Student: The target is signal peptidase I from Paenibacillus: MKFFLISLLTLSLLAGCTDSNSIIEDADTLEKVEIIKDPPANYLKIKFYSDQMFEQYIYLIHGYSIVDTNDKNFKRGDVVYYKTPHFDHSFNPKLNPPENSIARIIALPGEKVSMKDYQIYVNGSKLDTFYGKYPYPSDYSKVDSDMKEVKVPDDCFFIIGDNWWRSIDSTLFGPIESQKLIGKVIGVTK

The starting nanobody is: QVQLVESGGGSVQAGGSLRLSCAASGTIDSIGAMGWFRQAPGKEREGVAALFLLRNKAYYADSVKGRFTVSLDNAKNTVYLQMNSLKPEDTALYYCAAQLYGRGSLSKPEDYAYWGQGTQVTVSA

Predicted complex (target, then binder):
Amino acid sequence: MKFFLISLLTLSLLAGCTDSNSIIEDADTLEKVEIIKDPPANYLKIKFYSDQMFEQYIYLIHGYSIVDTNDKNFKRGDVVYYKTPHFDHSFNPKLNPPENSIARIIALPGEKVSMKDYQIYVNGSKLDTFYGKYPYPSDYSKVDSDMKEVKVPDDCFFIIGDNWWRSIDSTLFGPIESQKLIGKVIGVTK
Amino acid sequence: QVQLVESGGGSVQAGGSLRLSCAASGTIDSIGAMGWFRQAPGKEREGVAALFLLRNKAYYADSVKGRFTVSLDNAKNTVYLQMNSLKPEDTALYYCAAQLYGRGSLSKPEDYAYWGQGTQVTVSA
Repeated sequence: MKFFLISLLTLSLLAGCTDSNSIIEDADTLEKVEIIKDPPANYLKIKFYSDQMFEQYIYLIHGYSIVDTNDKNFKRGDVVYYKTPHFDHSFNPKLNPPENSIARIIALPGEKVSMKDYQIYVNGSKLDTFYGKYPYPSDYSKVDSDMKEVKVPDDCFFIIGDNWWRSIDSTLFGPIESQKLIGKVIGVTK
Repeated sequence: QVQLVESGGGSVQAGGSLRLSCAASGTIDSIGAMGWFRQAPGKEREGVAALFLLRNKAYYADSVKGRFTVSLDNAKNTVYLQMNSLKPEDTALYYCAAQLYGRGSLSKPEDYAYWGQGTQVTVSA
């Protein structure tokens, strides 16, 4: 009786009420990228040259990135191969955005995402993951540390490269439609 | 395969201005960021400013913020450092550097692959 009441109270509190629950964790997403020696033939192999992801994804360093195009069950922390949406890049008129690229899912459909002091918040909770914070906080003071809250539409994701501010991602083009997500990057070849 | 050539150094009195140039040539499509560094005698080389090329976005060390400005002329493949309100403490050998694709700190010299020869800036009291 007392054990069931404690479990019901904790579930009720979690289900209903607290925007003050401050921490989102991710025990399932590994920082190290898996090396895949014999990828399935139906998986896509791509050459990735950009510095917007950690260097394990860069073709010249680690070989092809391997994309599973069959599983569209995207979760926070997944690395996705996507079709770059059209966006206003008048801030850099010579920018030639790649047709396709790689970034990490940070916020899911219906969520709110913001950044403050180099830290990502989702629905007001701190994203306490290796990808939830800027990797070089000792770089020049006032490197872009903040982003105003964005509401993610029900058919969109918010994606960010691992090397913040070095990438063409949702911090430039806003939330990305789920139809533009081609597949999950599950690892690299050597 | 990237060559960087600085120019525009010289001597100026405190409160004066100088404009440094860094002309890049070679395989410059591999460059993700450009940095300005300086080294005073007896001191370690320190970051001054950096420019993310993808976003055309400049960042500055606290000691120079509001006084120095980085800009890019894509047509000439040249990055500039406009230095205003110069102080004797700004006296140093100034270097331009290029950071290739991949992750790296904007402010750490060891994360930059190519370096210019340096140009001297001397600010007298």

Every structure and effect on binding here is computed, not measured. Is the R55K variant predicted to be the better binder?

Tutor: No, predicted far worse. In the binder's CDR2 loop, Arg55 forms a salt bridge with target Asp169, hydrogen-bonds to Thr171 and the backbones of Trp165 and Ser167, and rests against Leu172. Lysine keeps the charge but lacks arginine's branched hydrogen-bonding tip. That may matter here, though the variant cannot be placed reliably on the target.

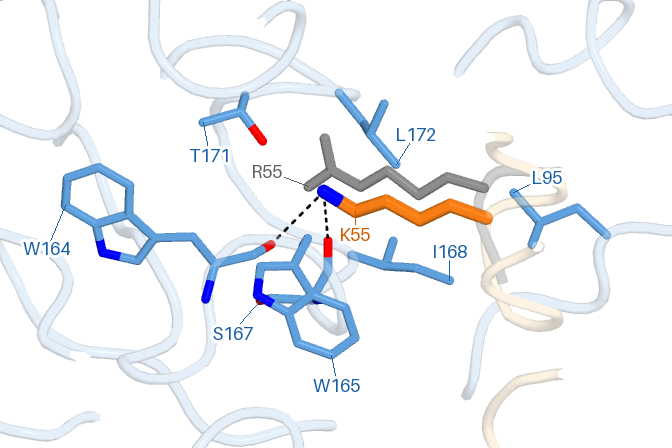
R55K, with the old side chain gray, the new one orange, and target residues including Trp165, Ser167 and Thr171 blue. Here and below, any dashes link polar atoms that lie close in one sampled model; the text counts only contacts that most of the models share.

Student: Will A33P/R55K/Y59W let the starting binder engage the target more strongly?

Tutor: No, about as strongly in the prediction, so it isn't kept. The binder shifts, and its Lys55 hydrogen-bonds to target Thr171 and the backbones of Trp164 and Ser167. Binder Trp59 meets target Lys142 instead of Tyr140, Val143 and Asp144, while binder Pro33 makes no lasting contact. Lysine is thus tolerated in this company, perhaps through the shift.

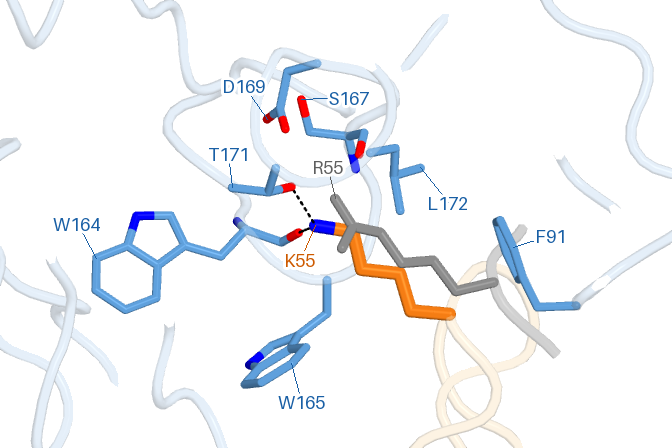
R55K near target Trp164, Ser167, Thr171 and Leu172.

Student: Can I order G104I without worrying about losing binding?

Tutor: No, binding is expected to drop sharply. Gly104, in the binder's CDR3 loop, hydrogen-bonds through its backbone to target Tyr136. A branched side chain may prevent that close approach, and no dependable binding arrangement emerges.

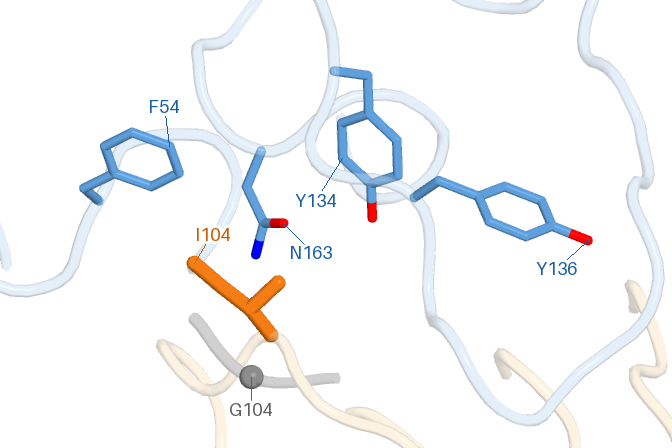
G104I beside target Phe54, Tyr134, Tyr136 and Asn163.

Student: Does R103A render the binder less effective?

Tutor: Yes, it is predicted to be far less effective. Binder Arg103 lies against target Phe54 and Tyr136 and hydrogen-bonds to the latter. Alanine is probably too short to cover those rings, though the variant's placement is uncertain.

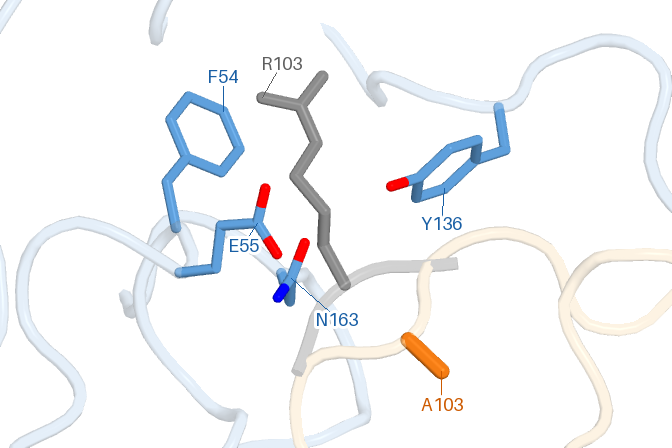
R103A laid onto the earlier pose, near target Phe54 and Tyr136.

Student: I'm curious whether R55L/N56W leaves the target bound more firmly than the current lead does.

Tutor: Yes, more firmly as modelled, and this becomes the current lead. Binder Leu55 gives up arginine's polar network for hydrophobic contact with target Leu95 and Ile168, plus a backbone hydrogen bond to Asn92. Binder Trp56 lies along target Lys94, whose long side chain suits an aromatic face, whereas the asparagine touched Asn92. This step alone cannot say which change helps.

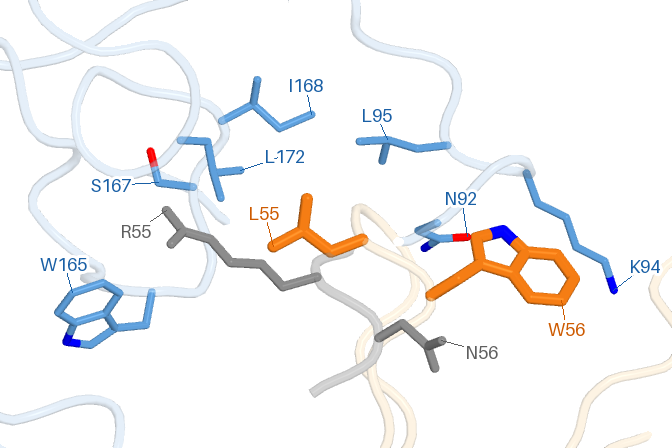
R55L/N56W among target Asn92, Lys94, Leu95 and Ile168.

Student: Tell me if G104I compromises binding in this new lead.

Tutor: Yes, predicted binding is badly compromised. Binder Gly104 grazes target Phe54, Tyr134, Tyr136, Asp139, Asn163 and Arg166. That can look like a pocket to fill, but isoleucine again leaves the binder without a clear fit.

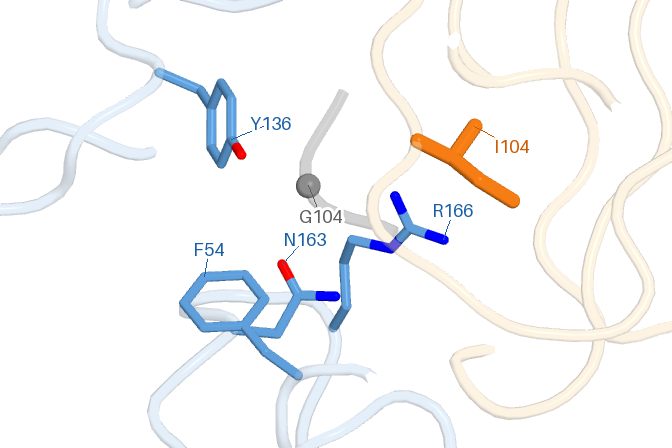
G104I laid onto the earlier pose, near target Phe54, Tyr136 and Arg166.

Student: Is G104W predicted to give the better binder?

Tutor: No, predicted far worse. Tryptophan could in principle stack with target Phe54 or Tyr136, but no credible complex results. There is probably no room for its rings where the glycine sat.

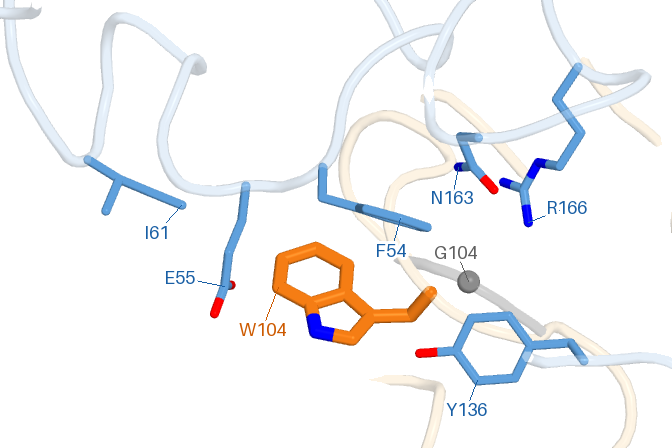
G104W laid onto the earlier pose, near target Phe54, Ile61 and Tyr136.

Student: Will G104L let the binder engage more strongly?

Tutor: No, much less strongly by prediction, again with no settled placement. Leucine branches farther from the backbone than isoleucine, so the trouble beside target Tyr136 seems to be bulk itself, or the loss of glycine's backbone freedom.

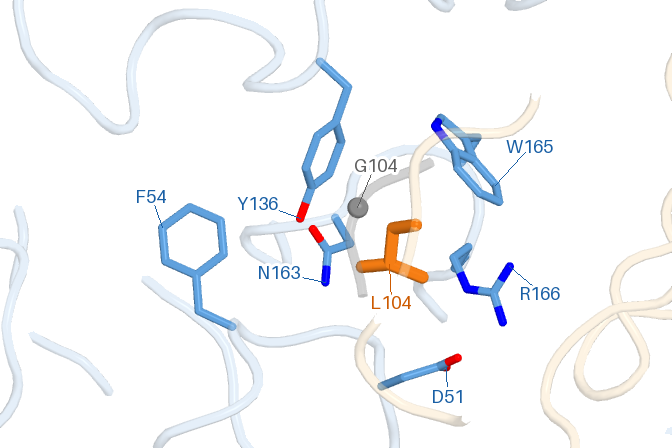
G104L among target Phe54, Tyr136, Trp165 and Arg166.

Student: Can I order Y59R/G102R/G104Q without risking binding?

Tutor: No, computed binding falls steeply. In the current lead, binder Tyr59 touches target Tyr140, and the backbone of binder Gly102 hydrogen-bonds to target Asp51 and the Glu55 backbone. The variant's contacts are too uncertain to assign blame, although replacing binder Gly104 is already suspect.

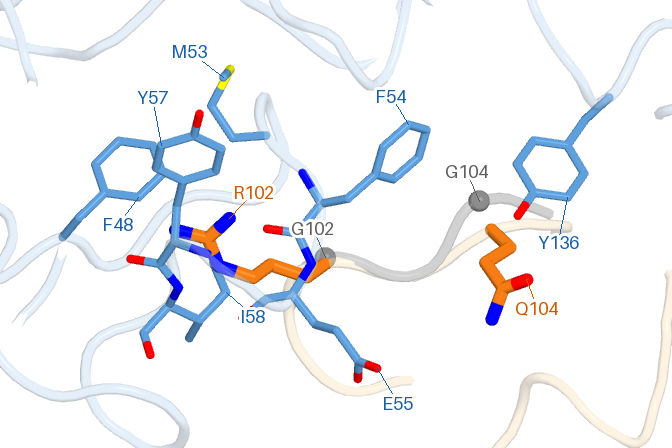
G102R/G104Q laid onto the earlier pose, near target Phe54, Glu55 and Tyr136.

Student: Does F52P make the binder less effective?

Tutor: No, it is predicted to be more effective, and is carried forward. In CDR2, Phe52 touched target Asp51 and Arg166, and proline keeps only Arg166. Meanwhile binder Tyr59 gains hydrogen bonds to target Asp144 and the Trp165 backbone. The smaller, stiffer residue may help the loop settle.

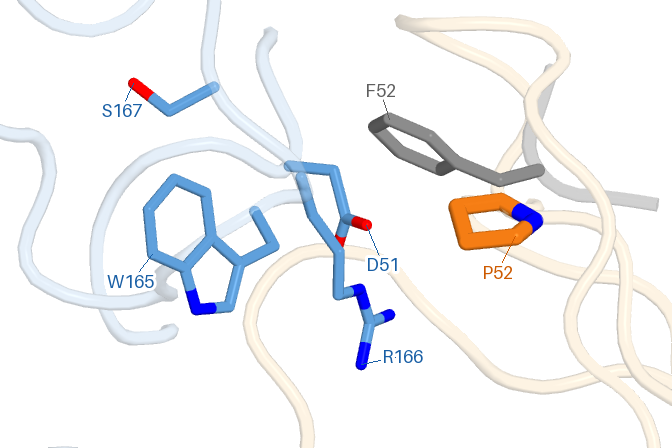
F52P beside target Asp51, Trp165 and Arg166.

Student: I'd appreciate your insight on whether L54Y holds the target more firmly than the current lead.

Tutor: No, less firmly in the model. Binder Leu54 makes a hydrophobic contact with target Ile168. Tyrosine keeps it, reaches target Ser50 and Pro98, and hydrogen-bonds to Gln52. However, binder Val48 loses its backbone hydrogen bond to target Tyr140, and binder Leu106 leaves target Arg166. Accommodating the ring may cost more elsewhere than it gains locally.

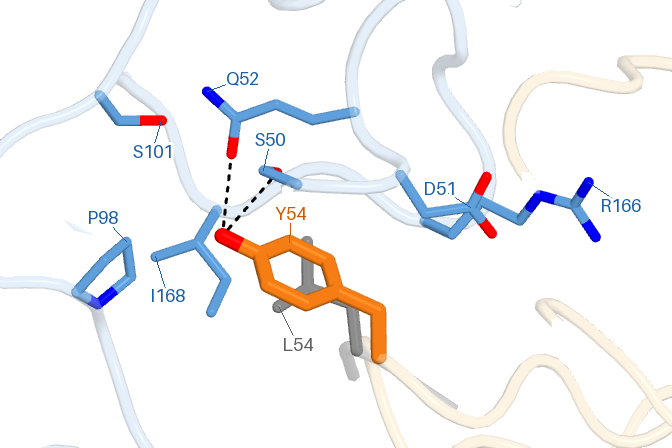
L54Y among target Ser50, Gln52, Pro98 and Ile168.

Student: Tell me if W56N/G102Y compromises binding.

Tutor: Yes, severely, according to the prediction, which finds no trustworthy arrangement. This step removes the tryptophan lying against target Lys94 and adds a ring where the binder's backbone meets target Asp51 and Glu55. Either could be responsible.

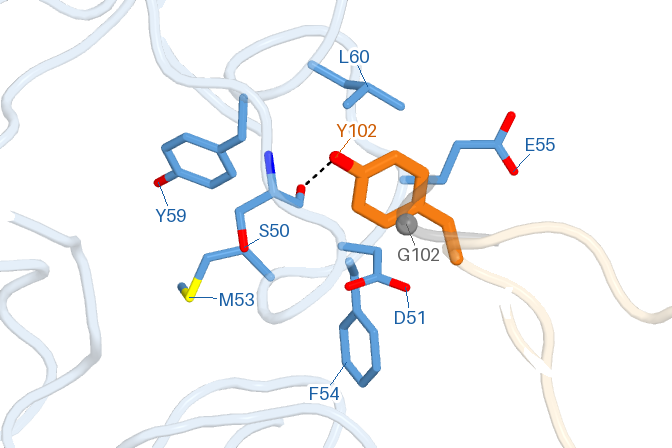
G102Y near target Asp51, Phe54 and Glu55.

Student: Is the L55R variant predicted to be the better binder?

Tutor: Yes, predicted better, and it becomes the current lead. Binder Leu55 was touching target Arg166 and Ile168. Arginine recovers the salt bridge with target Asp169, the hydrogen bonds to Thr171 and the Ser167 backbone, and contact with Leu172. These apparently outweigh contacts lost at target Tyr140. This hints that N56W drove the earlier paired gain, although F52P has since altered the loop.

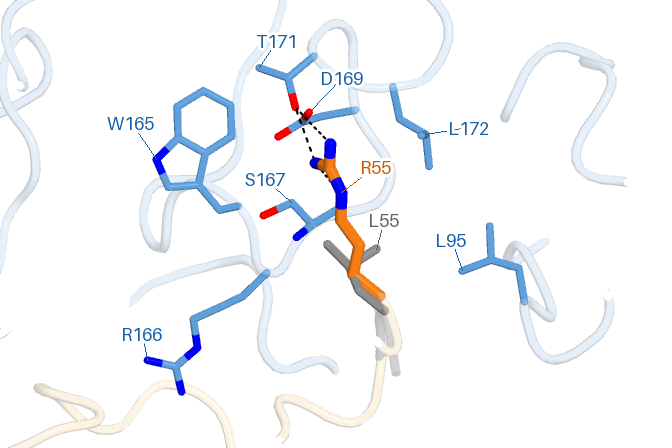
L55R beside target Ser167, Asp169, Thr171 and Leu172.

Student: Will G102A let the binder engage the target more strongly?

Tutor: No, far less strongly as computed. The binder shifts, and its Ala102 merely brushes target Phe54, without glycine's backbone hydrogen bonds to Asp51 and Glu55. Binder Tyr101 also loses target Ile58. Even a methyl group seems too much here.

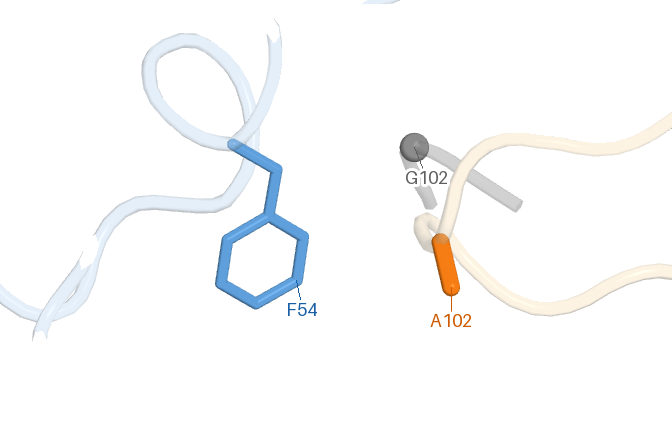
G102A near target Phe54, with the old binder laid onto the new pose.

Student: Can I order R55Q/Q99R/Y101P without worrying about binding?

Tutor: No, a large loss is predicted, with no reliable placement. R55Q removes the charge paired with target Asp169. Q99R puts a positive charge where glutamine hydrogen-bonded to target Arg166. Y101P removes the ring touching target Tyr49, Ser50, Asp51 and Ile58. Each is plausibly harmful, but their effects cannot be separated.

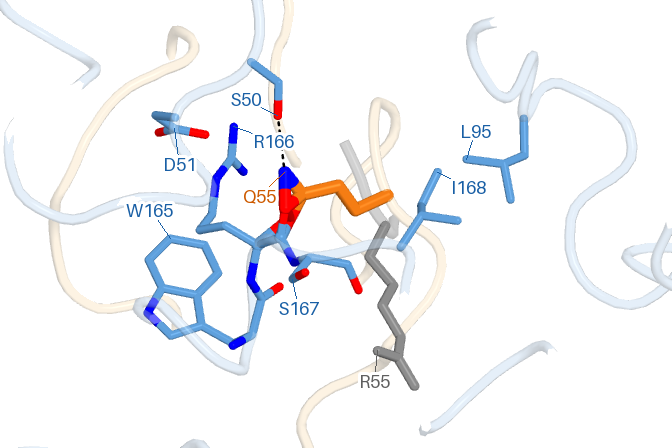
R55Q near target Trp165, Arg166, Ser167 and Ile168.

Student: Does G102Q render the binder less effective?

Tutor: Yes, far less effective in the prediction. Binder Gln102 touches target Glu55, but the backbone hydrogen bonds to Asp51 and Glu55 disappear. As with alanine, a side chain seems to keep the backbone from its partners.

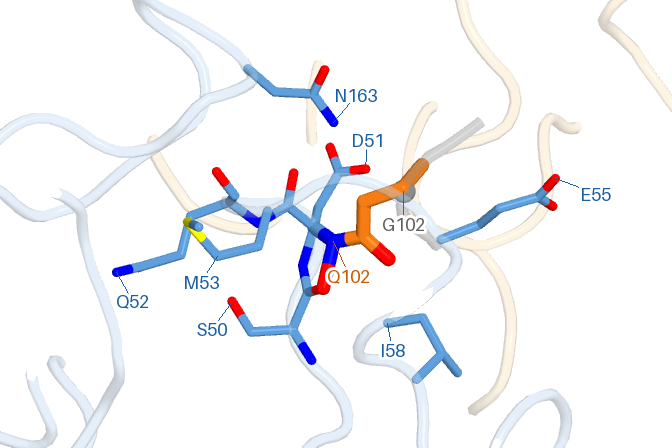
G102Q among target Asp51, Glu55 and Ile58.

Student: I'm curious whether Y59F/Y101L/L106N leaves the target bound more firmly.

Tutor: Yes, more firmly by prediction, and the changes are kept. Binder Phe59 rests against target Ser141 and Trp165, where tyrosine had met Lys142 and Val143. Binder Leu101 retains target Asp51 and Ile58. Binder Asn106 keeps the backbone hydrogen bond to target Asp139, adds a side-chain one that leucine cannot make, and touches Trp165.

Binder Ala33 and Ala50 also close in on target Trp165. The gain comes even though binder Arg55 loses its salt bridge and Gly102 its bond to target Glu55. A snugger fit around Trp165 may explain it, but no single change can take the credit.

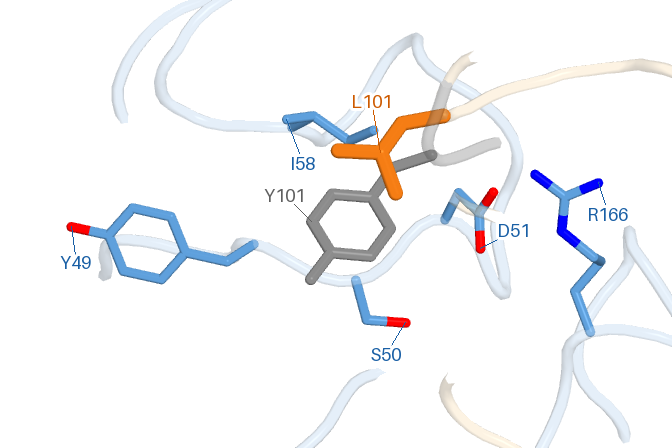
Y101L beside target Tyr49, Asp51 and Ile58.

Student: Tell me if A50W/L101D compromises binding.

Tutor: Yes, predicted binding suffers greatly. Binder Asp101 puts a negative charge near target Asp51, which should repel it. Binder Trp50 only skims target Tyr140, losing alanine's contact with Trp165, and binder Ala33 and Pro52 lose that tryptophan too. Either change could do the damage, and the returning salt bridge from binder Arg55 doesn't compensate.

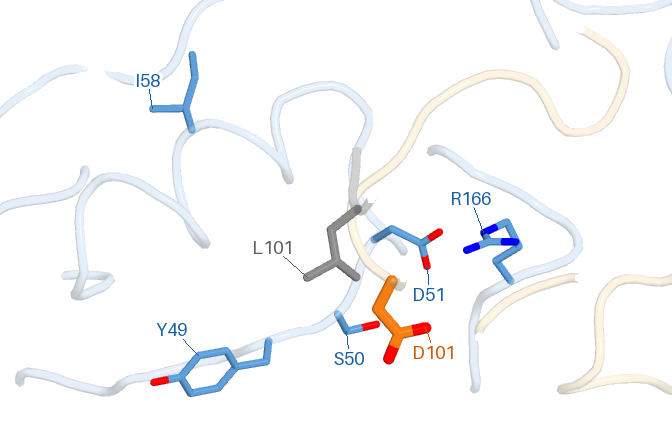
L101D beside target Asp51, Ile58 and Arg166.

Student: Which design comes out best overall?

Tutor: The one carrying F52P/N56W/Y59F/Y101L/L106N. It is predicted to bind far better than the start, with a confidently modelled interface: QVQLVESGGGSVQAGGSLRLSCAASGTIDSIGAMGWFRQAPGKEREGVAALPLLRWKAFYADSVKGRFTVSLDNAKNTVYLQMNSLKPEDTALYYCAAQLLGRGSNSKPEDYAYWGQGTQVTVSA

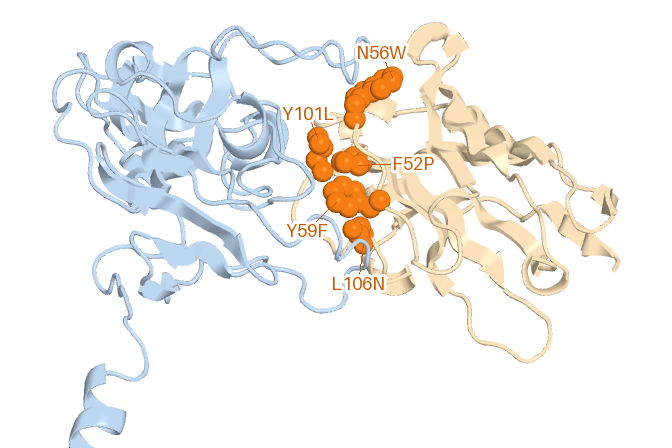
The final complex, with the target pale blue, the binder pale orange and side chains that differ from the start as orange spheres.

Student: What does this target want from a binder?

Tutor: The predictions favor compact binder residues, Ala33, Ala50 and Pro52, around target Trp165 and Arg166. They favor arginine at binder position 55, hydrogen-bonding to target Ser167 and Thr171, and leucine at 54 against target Ile168. In CDR3, they favor a long Arg103 across target Phe54 and Tyr136, flanked by glycines whose backbones bond to the target.

Other preferences rest on combined changes: aromatic binder Trp56 and Phe59 against target Lys94 and Trp165 respectively, hydrophobic binder Leu101 by target Ile58, and polar binder Asn106 for target Asp139.

The predictions argue against replacing binder Gly102 or Gly104, trimming Arg103 to alanine, or making L54Y or a lone R55K. Less certainly, they disfavor bulk at binder position 50 and a negative charge facing target Asp51.